# Shaping a minibinder against cellulose synthase

The target is cellulose synthase from Burkholderiales, and the sequence shown may be one domain of it.

Target sequence: MESIIQILKLNDLKSGVSRKTGNPYEMQDAECLLLKEDGSIDQVGVLQVPKSLRDKALPGVYTGSFALHSNFASRRIEAVLTDLTPVPPGTYGTPKAPNPAKQA

Starting minibinder: PSFEEEFRKFIEFAEKSDNLEEIAEKLYRLLNGDVDLSPEGRELARRIASRLYDYPEAIFPYETPEGPNFIIRDKEKALKAMRRVLEEQ

Folding the sequences together gives this model.
Amino acid sequence: MESIIQILKLNDLKSGVSRKTGNPYEMQDAECLLLKEDGSIDQVGVLQVPKSLRDKALPGVYTGSFALHSNFASRRIEAVLTDLTPVPPGTYGTPKAPNPAKQA
Amino acid sequence: PSFEEEFRKFIEFAEKSDNLEEIAEKLYRLLNGDVDLSPEGRELARRIASRLYDYPEAIFPYETPEGPNFIIRDKEKALKAMRRVLEEQ
């Protein structure tokens, strides 16, 4: 699934030692805006930037690809950012076809 | 049985499974200490998990404090990556 996001800045790397495994870990968040199709701000928040995407996550506007995935330790379903595709200036939030009619 | 033996058995399971979520869950539990591990097995698990980061098009990792979770993007590429990483050890 995709959403238009604006990365405002990358926060510093956070590191620690896993209480479960004793292994070091590193995590990184980015301060982001989620944009509606019309370009207005839907939400302001923080997204985890997986290590595989760190070099792509410069400040800017992107189509973010997300996967819903169950965190196997917590059992929480999370939206994991899996790709960032730069959006040409002025095209963010381009209207898409309406959702299929919902049926009850 | 050693961690290497458990990982090879997991690969055999994964070869026969069409359930990518189940494969990902077993991989997570194997690498993050849900299998009884010696110090040597723990170190091997850590090295394997680290090397899998080089194959994000097949197995996409994301970090949590409890260890990396993995999303299987392509079963056959994931199997190839896991076999290669294991043989390097």

All structures here are computed, so every effect on binding is a prediction and not a measurement.

## The binder's first strand and third helix

The first candidate carries Glu63→Arg, in the binder's first strand. Glu63 lies against target Lys51 and hydrogen-bonds to that residue's backbone, while its own backbone bonds to target Gln48. The candidate is predicted to bind far worse, so the starting sequence remains the working design. No reliable bound arrangement emerges. Arginine probably cannot accept the hydrogen bond that glutamate does, and it brings positive charge next to a lysine.

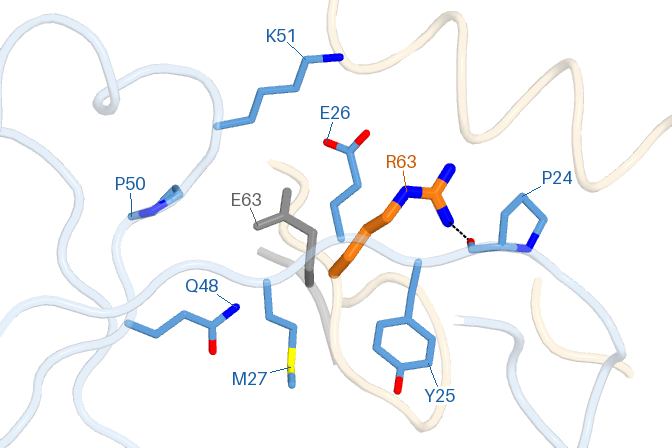
Glu63→Arg near target Gln48, Pro50 and Lys51, with the old side chain in gray, the new one in orange and target residues in blue. These views use one predicted model apiece and draw its polar contacts as dashes; the description keeps to bonds found in a majority of the models.

Tyr53→Ala shortens a side chain in the binder's third helix that also rests on target Lys51. The result is a predicted loss, and the tyrosine stays. Alanine has no stable contact with the target. Binder Glu63 also loses its hold on Lys51 and binder Glu21 slips off target Phe72, although binder Asn69 picks up target Asn71. The aromatic ring likely supports the long lysine side chain and helps seat the neighboring contacts.

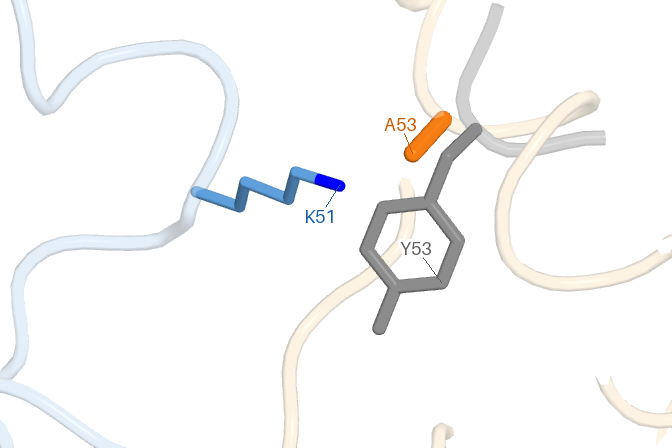
Tyr53→Ala beside target Lys51.

Back in the first strand, Tyr62→Asp replaces a ring that nestles against target Pro50, His69 and Val80. A large predicted loss follows, and the replacement is dropped. The model cannot place this binder with confidence. Aspartate is probably too short and polar to cover the proline and valine, and its charge would sit near target Glu78.

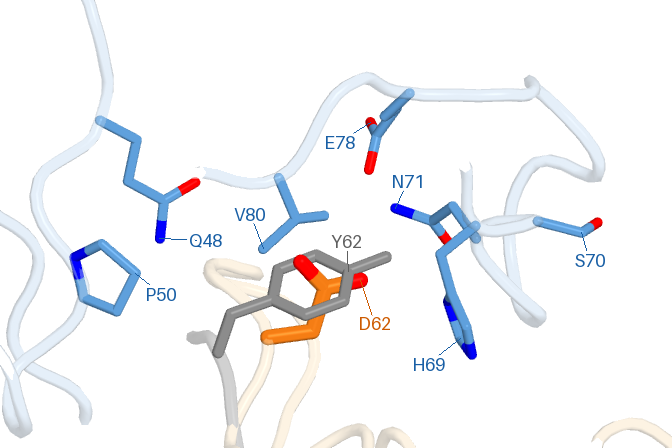
Tyr62→Asp laid onto the earlier design's pose, among target Pro50, His69, Glu78 and Val80.

## The second helix and the surrounding scaffold

Glu21, in the binder's second helix, leans on Phe72 in a target loop. With Glu21→Asn, predicted binding is about the same, and the working design is unchanged. Asparagine only grazes target His69 and Phe72. This suggests that neither the glutamate's charge nor its contact contributes much.

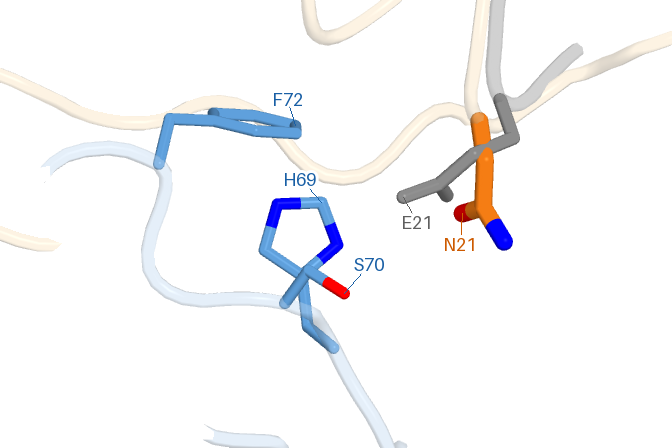
Glu21→Asn near target His69, Ser70 and Phe72.

Glu21→Phe puts an aromatic ring in place of the same glutamate beside target Phe72. This candidate is predicted to bind better and becomes the working design. The ring lies across target His69, Ser70 and Phe72, and binder Asn69 now also meets target His69. A broad, nonpolar side chain seems to cover this patch, with its histidine and phenylalanine rings, more fully than glutamate or asparagine can.

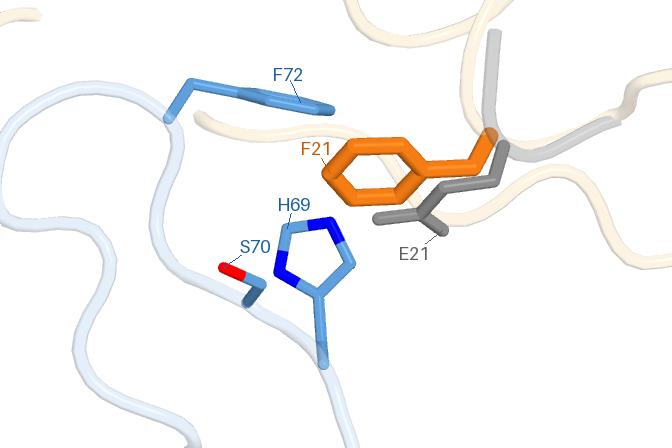
Glu21→Phe with target His69, Ser70 and Phe72.

Asn19→Asp/Arg73→Lys changes two loop residues of the binder. Asn19 makes no lasting contact with the target, and Arg73 just brushes target Thr82. Together they give a predicted gain, and both are carried forward. Asp19 remains clear of the target and Lys73 touches Thr82 as lightly as the arginine did. The contacts offer no explanation, and neither replacement can be credited alone.

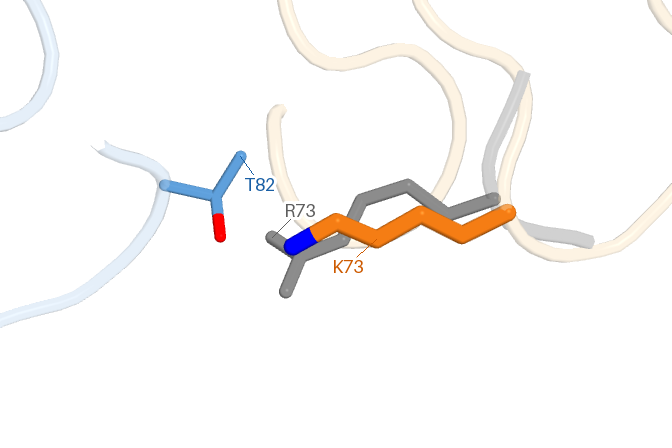
Arg73→Lys next to target Thr82.

Glu6→Leu alters the binder's first helix at a position that does not engage the target. The candidate is predicted to bind worse and is set aside. Leucine makes no contact either, so the interface does not account for the result. Trading a charged side chain for a greasy one may disturb the binder's own surface.

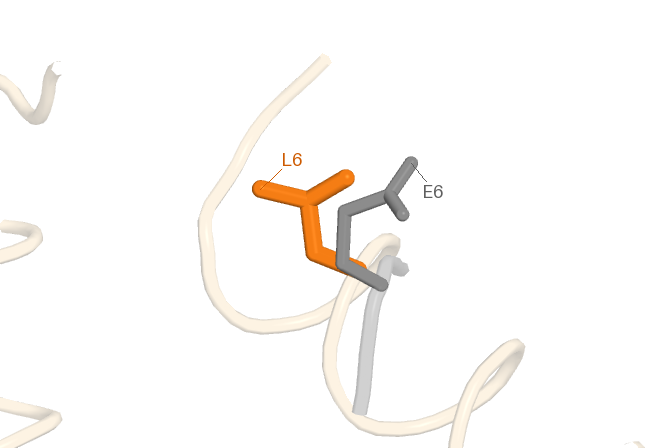
Glu6→Leu, with no target residue close enough to be drawn.

## The strands, their connecting loop and the first helix

Tyr62→His/Ile71→Tyr involves both strands of the binder. In the working design, Tyr62 sits on target Pro50, His69 and Val80 and also hydrogen-bonds to target His69 and Glu78. Ile71 presses against that same His69 and Val80. The pair is predicted to bind far worse, and neither replacement is kept.

His62 retains target Glu78 and Val80 but gives up Pro50 and His69. Tyr71 leaves Val80 and lies along target His69, Ser70 and Phe72, bonding to the Ser70 backbone. Binder Phe21 loses target His69, and binder Phe60 shifts from target Pro50 and Leu53 toward Val80. The larger ring at 71 may crowd Phe21 while the smaller one at 62 leaves a gap, but their effects cannot be separated.

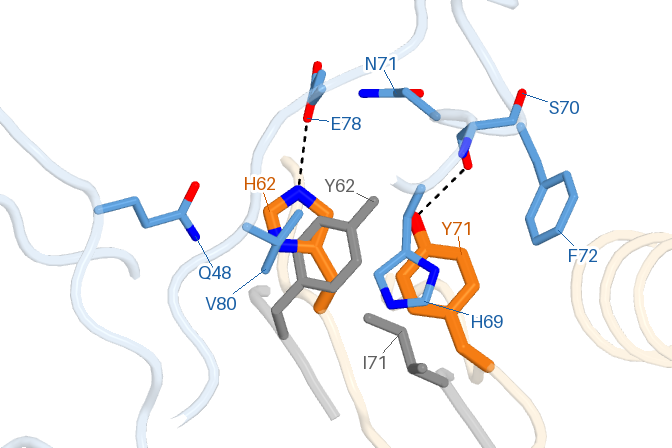
Tyr62→His/Ile71→Tyr among target His69, Ser70, Phe72, Glu78 and Val80.

Phe21→Leu/Phe60→Met exchanges two binder rings for nonaromatic side chains. Phe21 covers target His69, Ser70 and Phe72, and Phe60, in the first strand, covers target Pro50, Leu53 and Thr82. The predicted loss is large, so both phenylalanines stay. No dependable complex is found. Both new residues are hydrophobic, which hints that ring shape matters at one site or both.

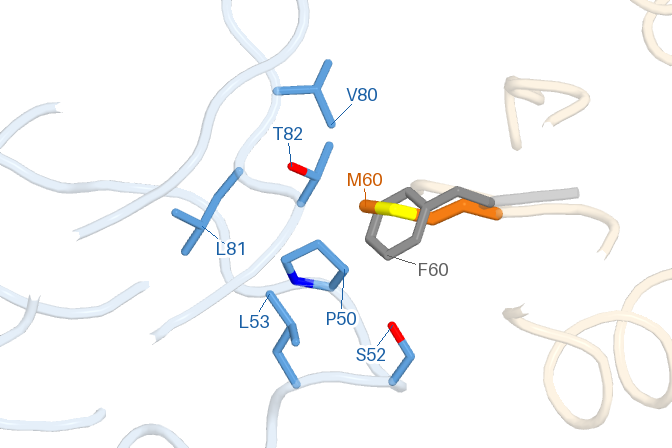
Phe60→Met near target Pro50, Leu53 and Thr82.

Pro1→Met changes the binder's N-terminal residue, which has no regular contact with the target. Predicted binding is worse, and the proline is retained. Methionine does not engage the target either, leaving this outcome unexplained by the contacts.

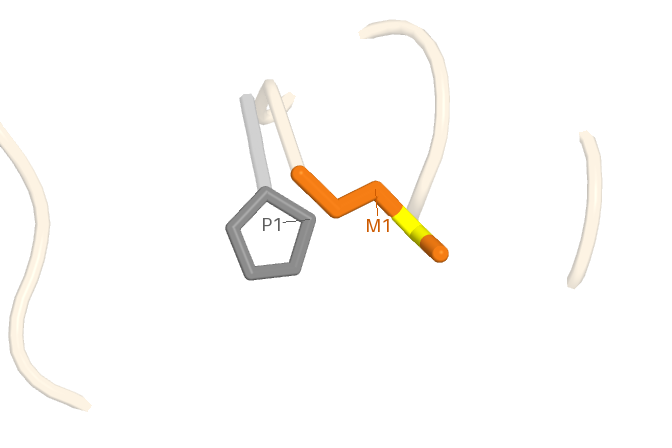
Pro1→Met, with no target residue near enough to show.

Thr64→Met falls in the loop between the binder's strands, where threonine lightly touches target Tyr25, Met27 and Asn71. This candidate is predicted to bind far worse and goes no further. Its position on the target becomes uncertain. There may be no room for the longer side chain, or the small, branched threonine may shape the loop that presents binder Pro65 to the target.

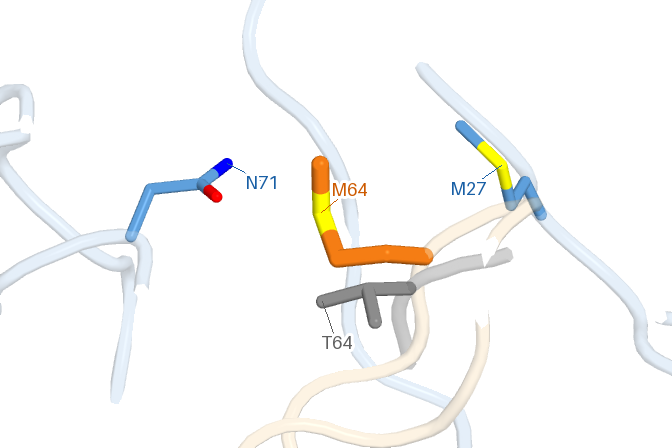
Thr64→Met beside target Met27 and Asn71.

Phe10→Leu reduces a hydrophobic side chain in the binder's first helix that makes no steady contact with the target. The outcome is a predicted gain, and this candidate takes over as the working design. Leu10 also stays off the target, but binder Pro56 now rests on target Ser52. The effect is presumably indirect, perhaps through a small change in how the binder's helices settle.

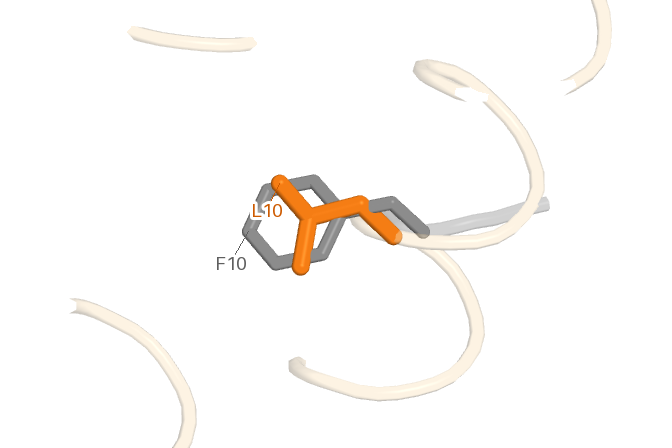
Phe10→Leu, with no target residue within drawing range.

## The binder's outer positions and target-facing residues

Lys80→Arg swaps one positive residue for another in the binder's fourth helix, where the lysine is not part of the interface. Predicted binding barely moves, and the lysine is kept. Arginine likewise makes no contact, and preserving the charge probably leaves this part of the binder much as it was.

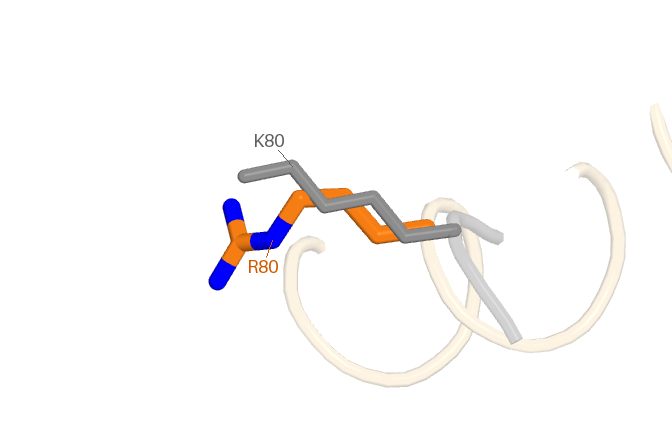
Lys80→Arg, with no target residue close enough to appear.

Phe21→Trp/Glu63→Leu enlarges the binder ring on target His69, Ser70 and Phe72. It also removes the glutamate that lies against target Pro50 and Lys51 and bonds to the Lys51 backbone. The combination is predicted to bind far worse and is discarded. The model finds no convincing way to dock it. Leucine, like arginine earlier, cannot supply the glutamate's side-chain hydrogen bond, which might be reason enough. Tryptophan could also be too bulky, but it is not tested alone.

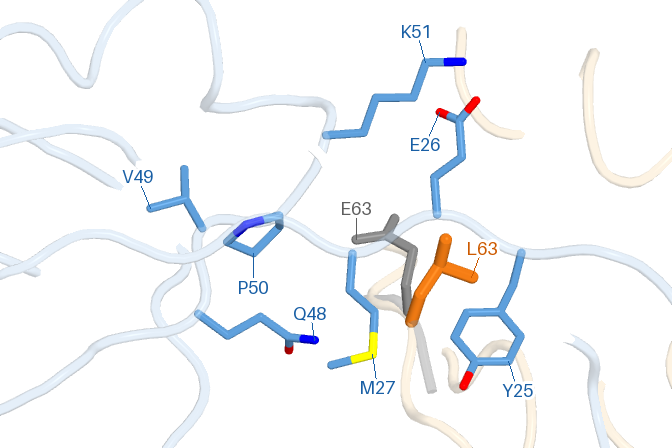
Glu63→Leu near target Gln48, Pro50 and Lys51.

Asp18→Asn neutralizes a binder loop residue that has no persistent target contact. The prediction is essentially unchanged, and the working design keeps its aspartate. Asparagine is similar in size and also stays out of the interface, so charge seems to matter little here.

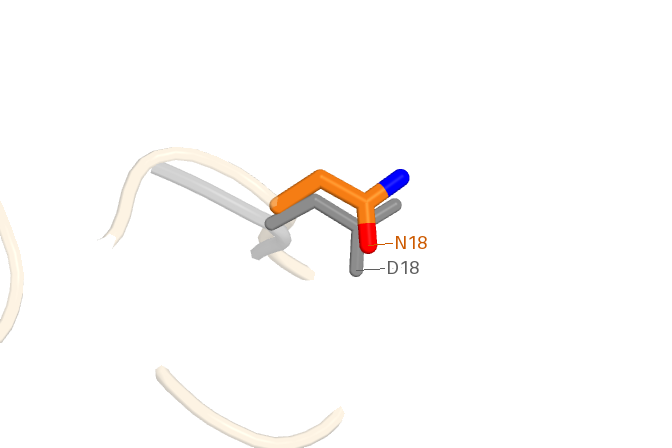
Asp18→Asn, with no target residue nearby to draw.

Tyr62→Arg returns to the binder ring that covers target Pro50, His69 and Val80 and hydrogen-bonds to His69 and Glu78. It brings a large predicted loss, and tyrosine remains. Arginine forms a salt bridge with target Glu78 and still touches Val80, but it leaves Pro50 and His69. Binder Phe21 and Asn69 lose target His69 too. Taken with the aspartate and histidine candidates, this suggests that the site needs tyrosine's broad ring and hydroxyl, and that a complementary charge is no substitute.

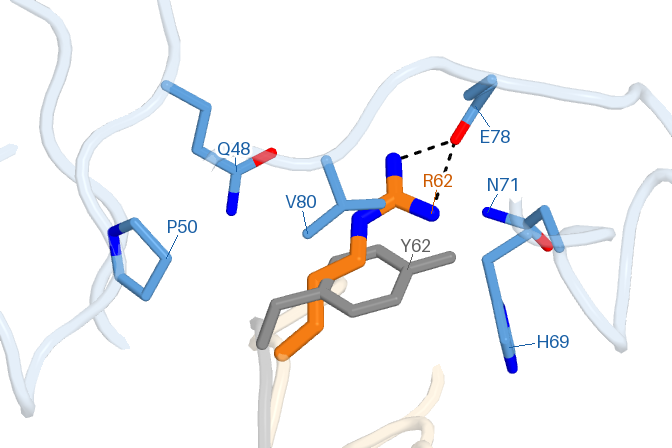
Tyr62→Arg among target Pro50, His69, Glu78 and Val80.

Ser50→Asn is in the binder's third helix, at a position with no consistent hold on the target. The candidate is predicted to bind about as well as the working design and is not adopted. Asparagine adds no contact, and either small polar residue appears to fit.

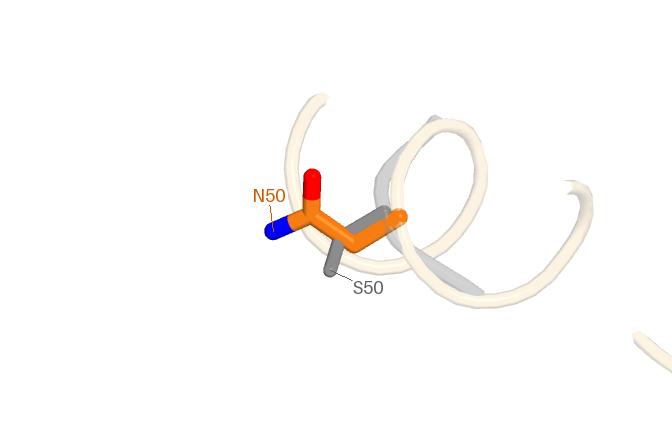
Ser50→Asn, with no target residue close enough to include.

Glu66→Leu lies in the loop joining the binder's strands, where glutamate rests on target Ala73. Binding is predicted to be far worse, so the glutamate is retained. Leucine keeps Ala73 and also reaches target Lys20, so lost contacts do not explain the result. A negative charge may suit the surroundings of Lys20, even though Glu66 shows no salt bridge to it, or the loop may simply need a polar residue here.

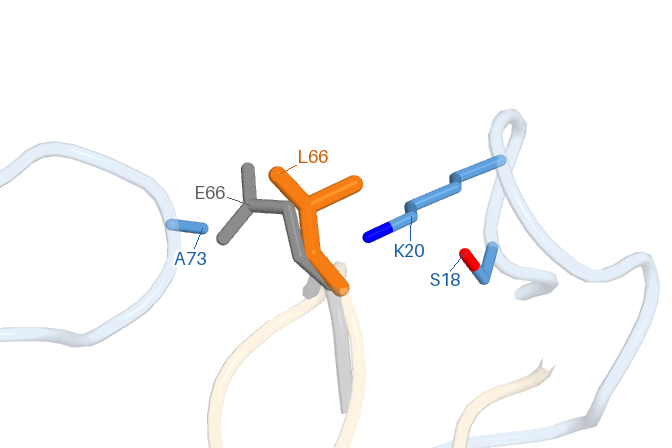
Glu66→Leu with target Ser18, Lys20 and Ala73.

## The assembled interface

The best design carries Phe10→Leu/Asn19→Asp/Glu21→Phe/Arg73→Lys. It is predicted to bind far better than the starting minibinder, and its interface is modeled with confidence.

Final minibinder: PSFEEEFRKLIEFAEKSDDLFEIAEKLYRLLNGDVDLSPEGRELARRIASRLYDYPEAIFPYETPEGPNFIIKDKEKALKAMRRVLEEQ

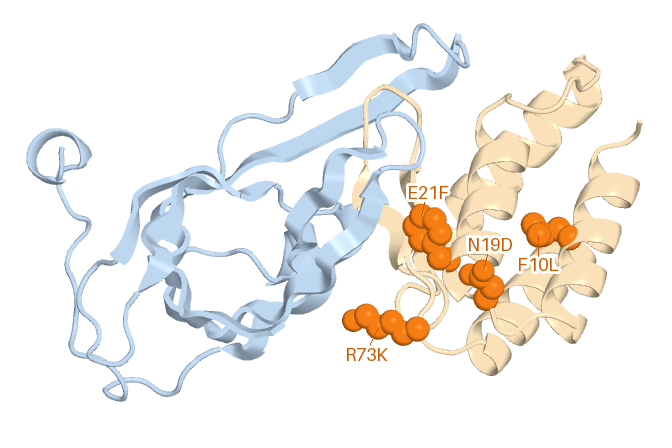
The whole final complex, with the target in pale blue, the binder in pale orange and the side chains that differ from the start as orange spheres.

The predictions favor aromatic cover over the target's rings and nonpolar patches. Phenylalanine at binder position 21 spans target His69, Ser70 and Phe72, while binder Ala24, Glu25 and Tyr28 also surround Phe72. Position 62 calls for tyrosine, which covers target Pro50 and Val80 and hydrogen-bonds to His69 and Glu78. Binder Phe60 and Ile71 extend this packing and seem worth keeping, although each is replaced only as part of a pair.

At target Lys51, the models prefer a tyrosine ring at binder position 53 and glutamate at 63, able to bond to the target backbone. The loop between the strands does best in the predictions with compact Thr64 and acidic Glu66. Other contacts persist without being tested: backbone bonds from binder Pro65 and Phe70 to target Ser18 and His69, and a salt bridge from binder Asp34 to target Lys20.

Away from the interface, the predictions favor leucine at binder position 10 and the Asp19/Lys73 pair, tolerate conservative polar changes at 18, 50 and 80, and disfavor Met1 and Leu6. At the interface, they argue against a charged residue at 62, arginine at 63, alanine at 53, and longer or greasier side chains at 64 and 66, even when the replacement makes a new contact.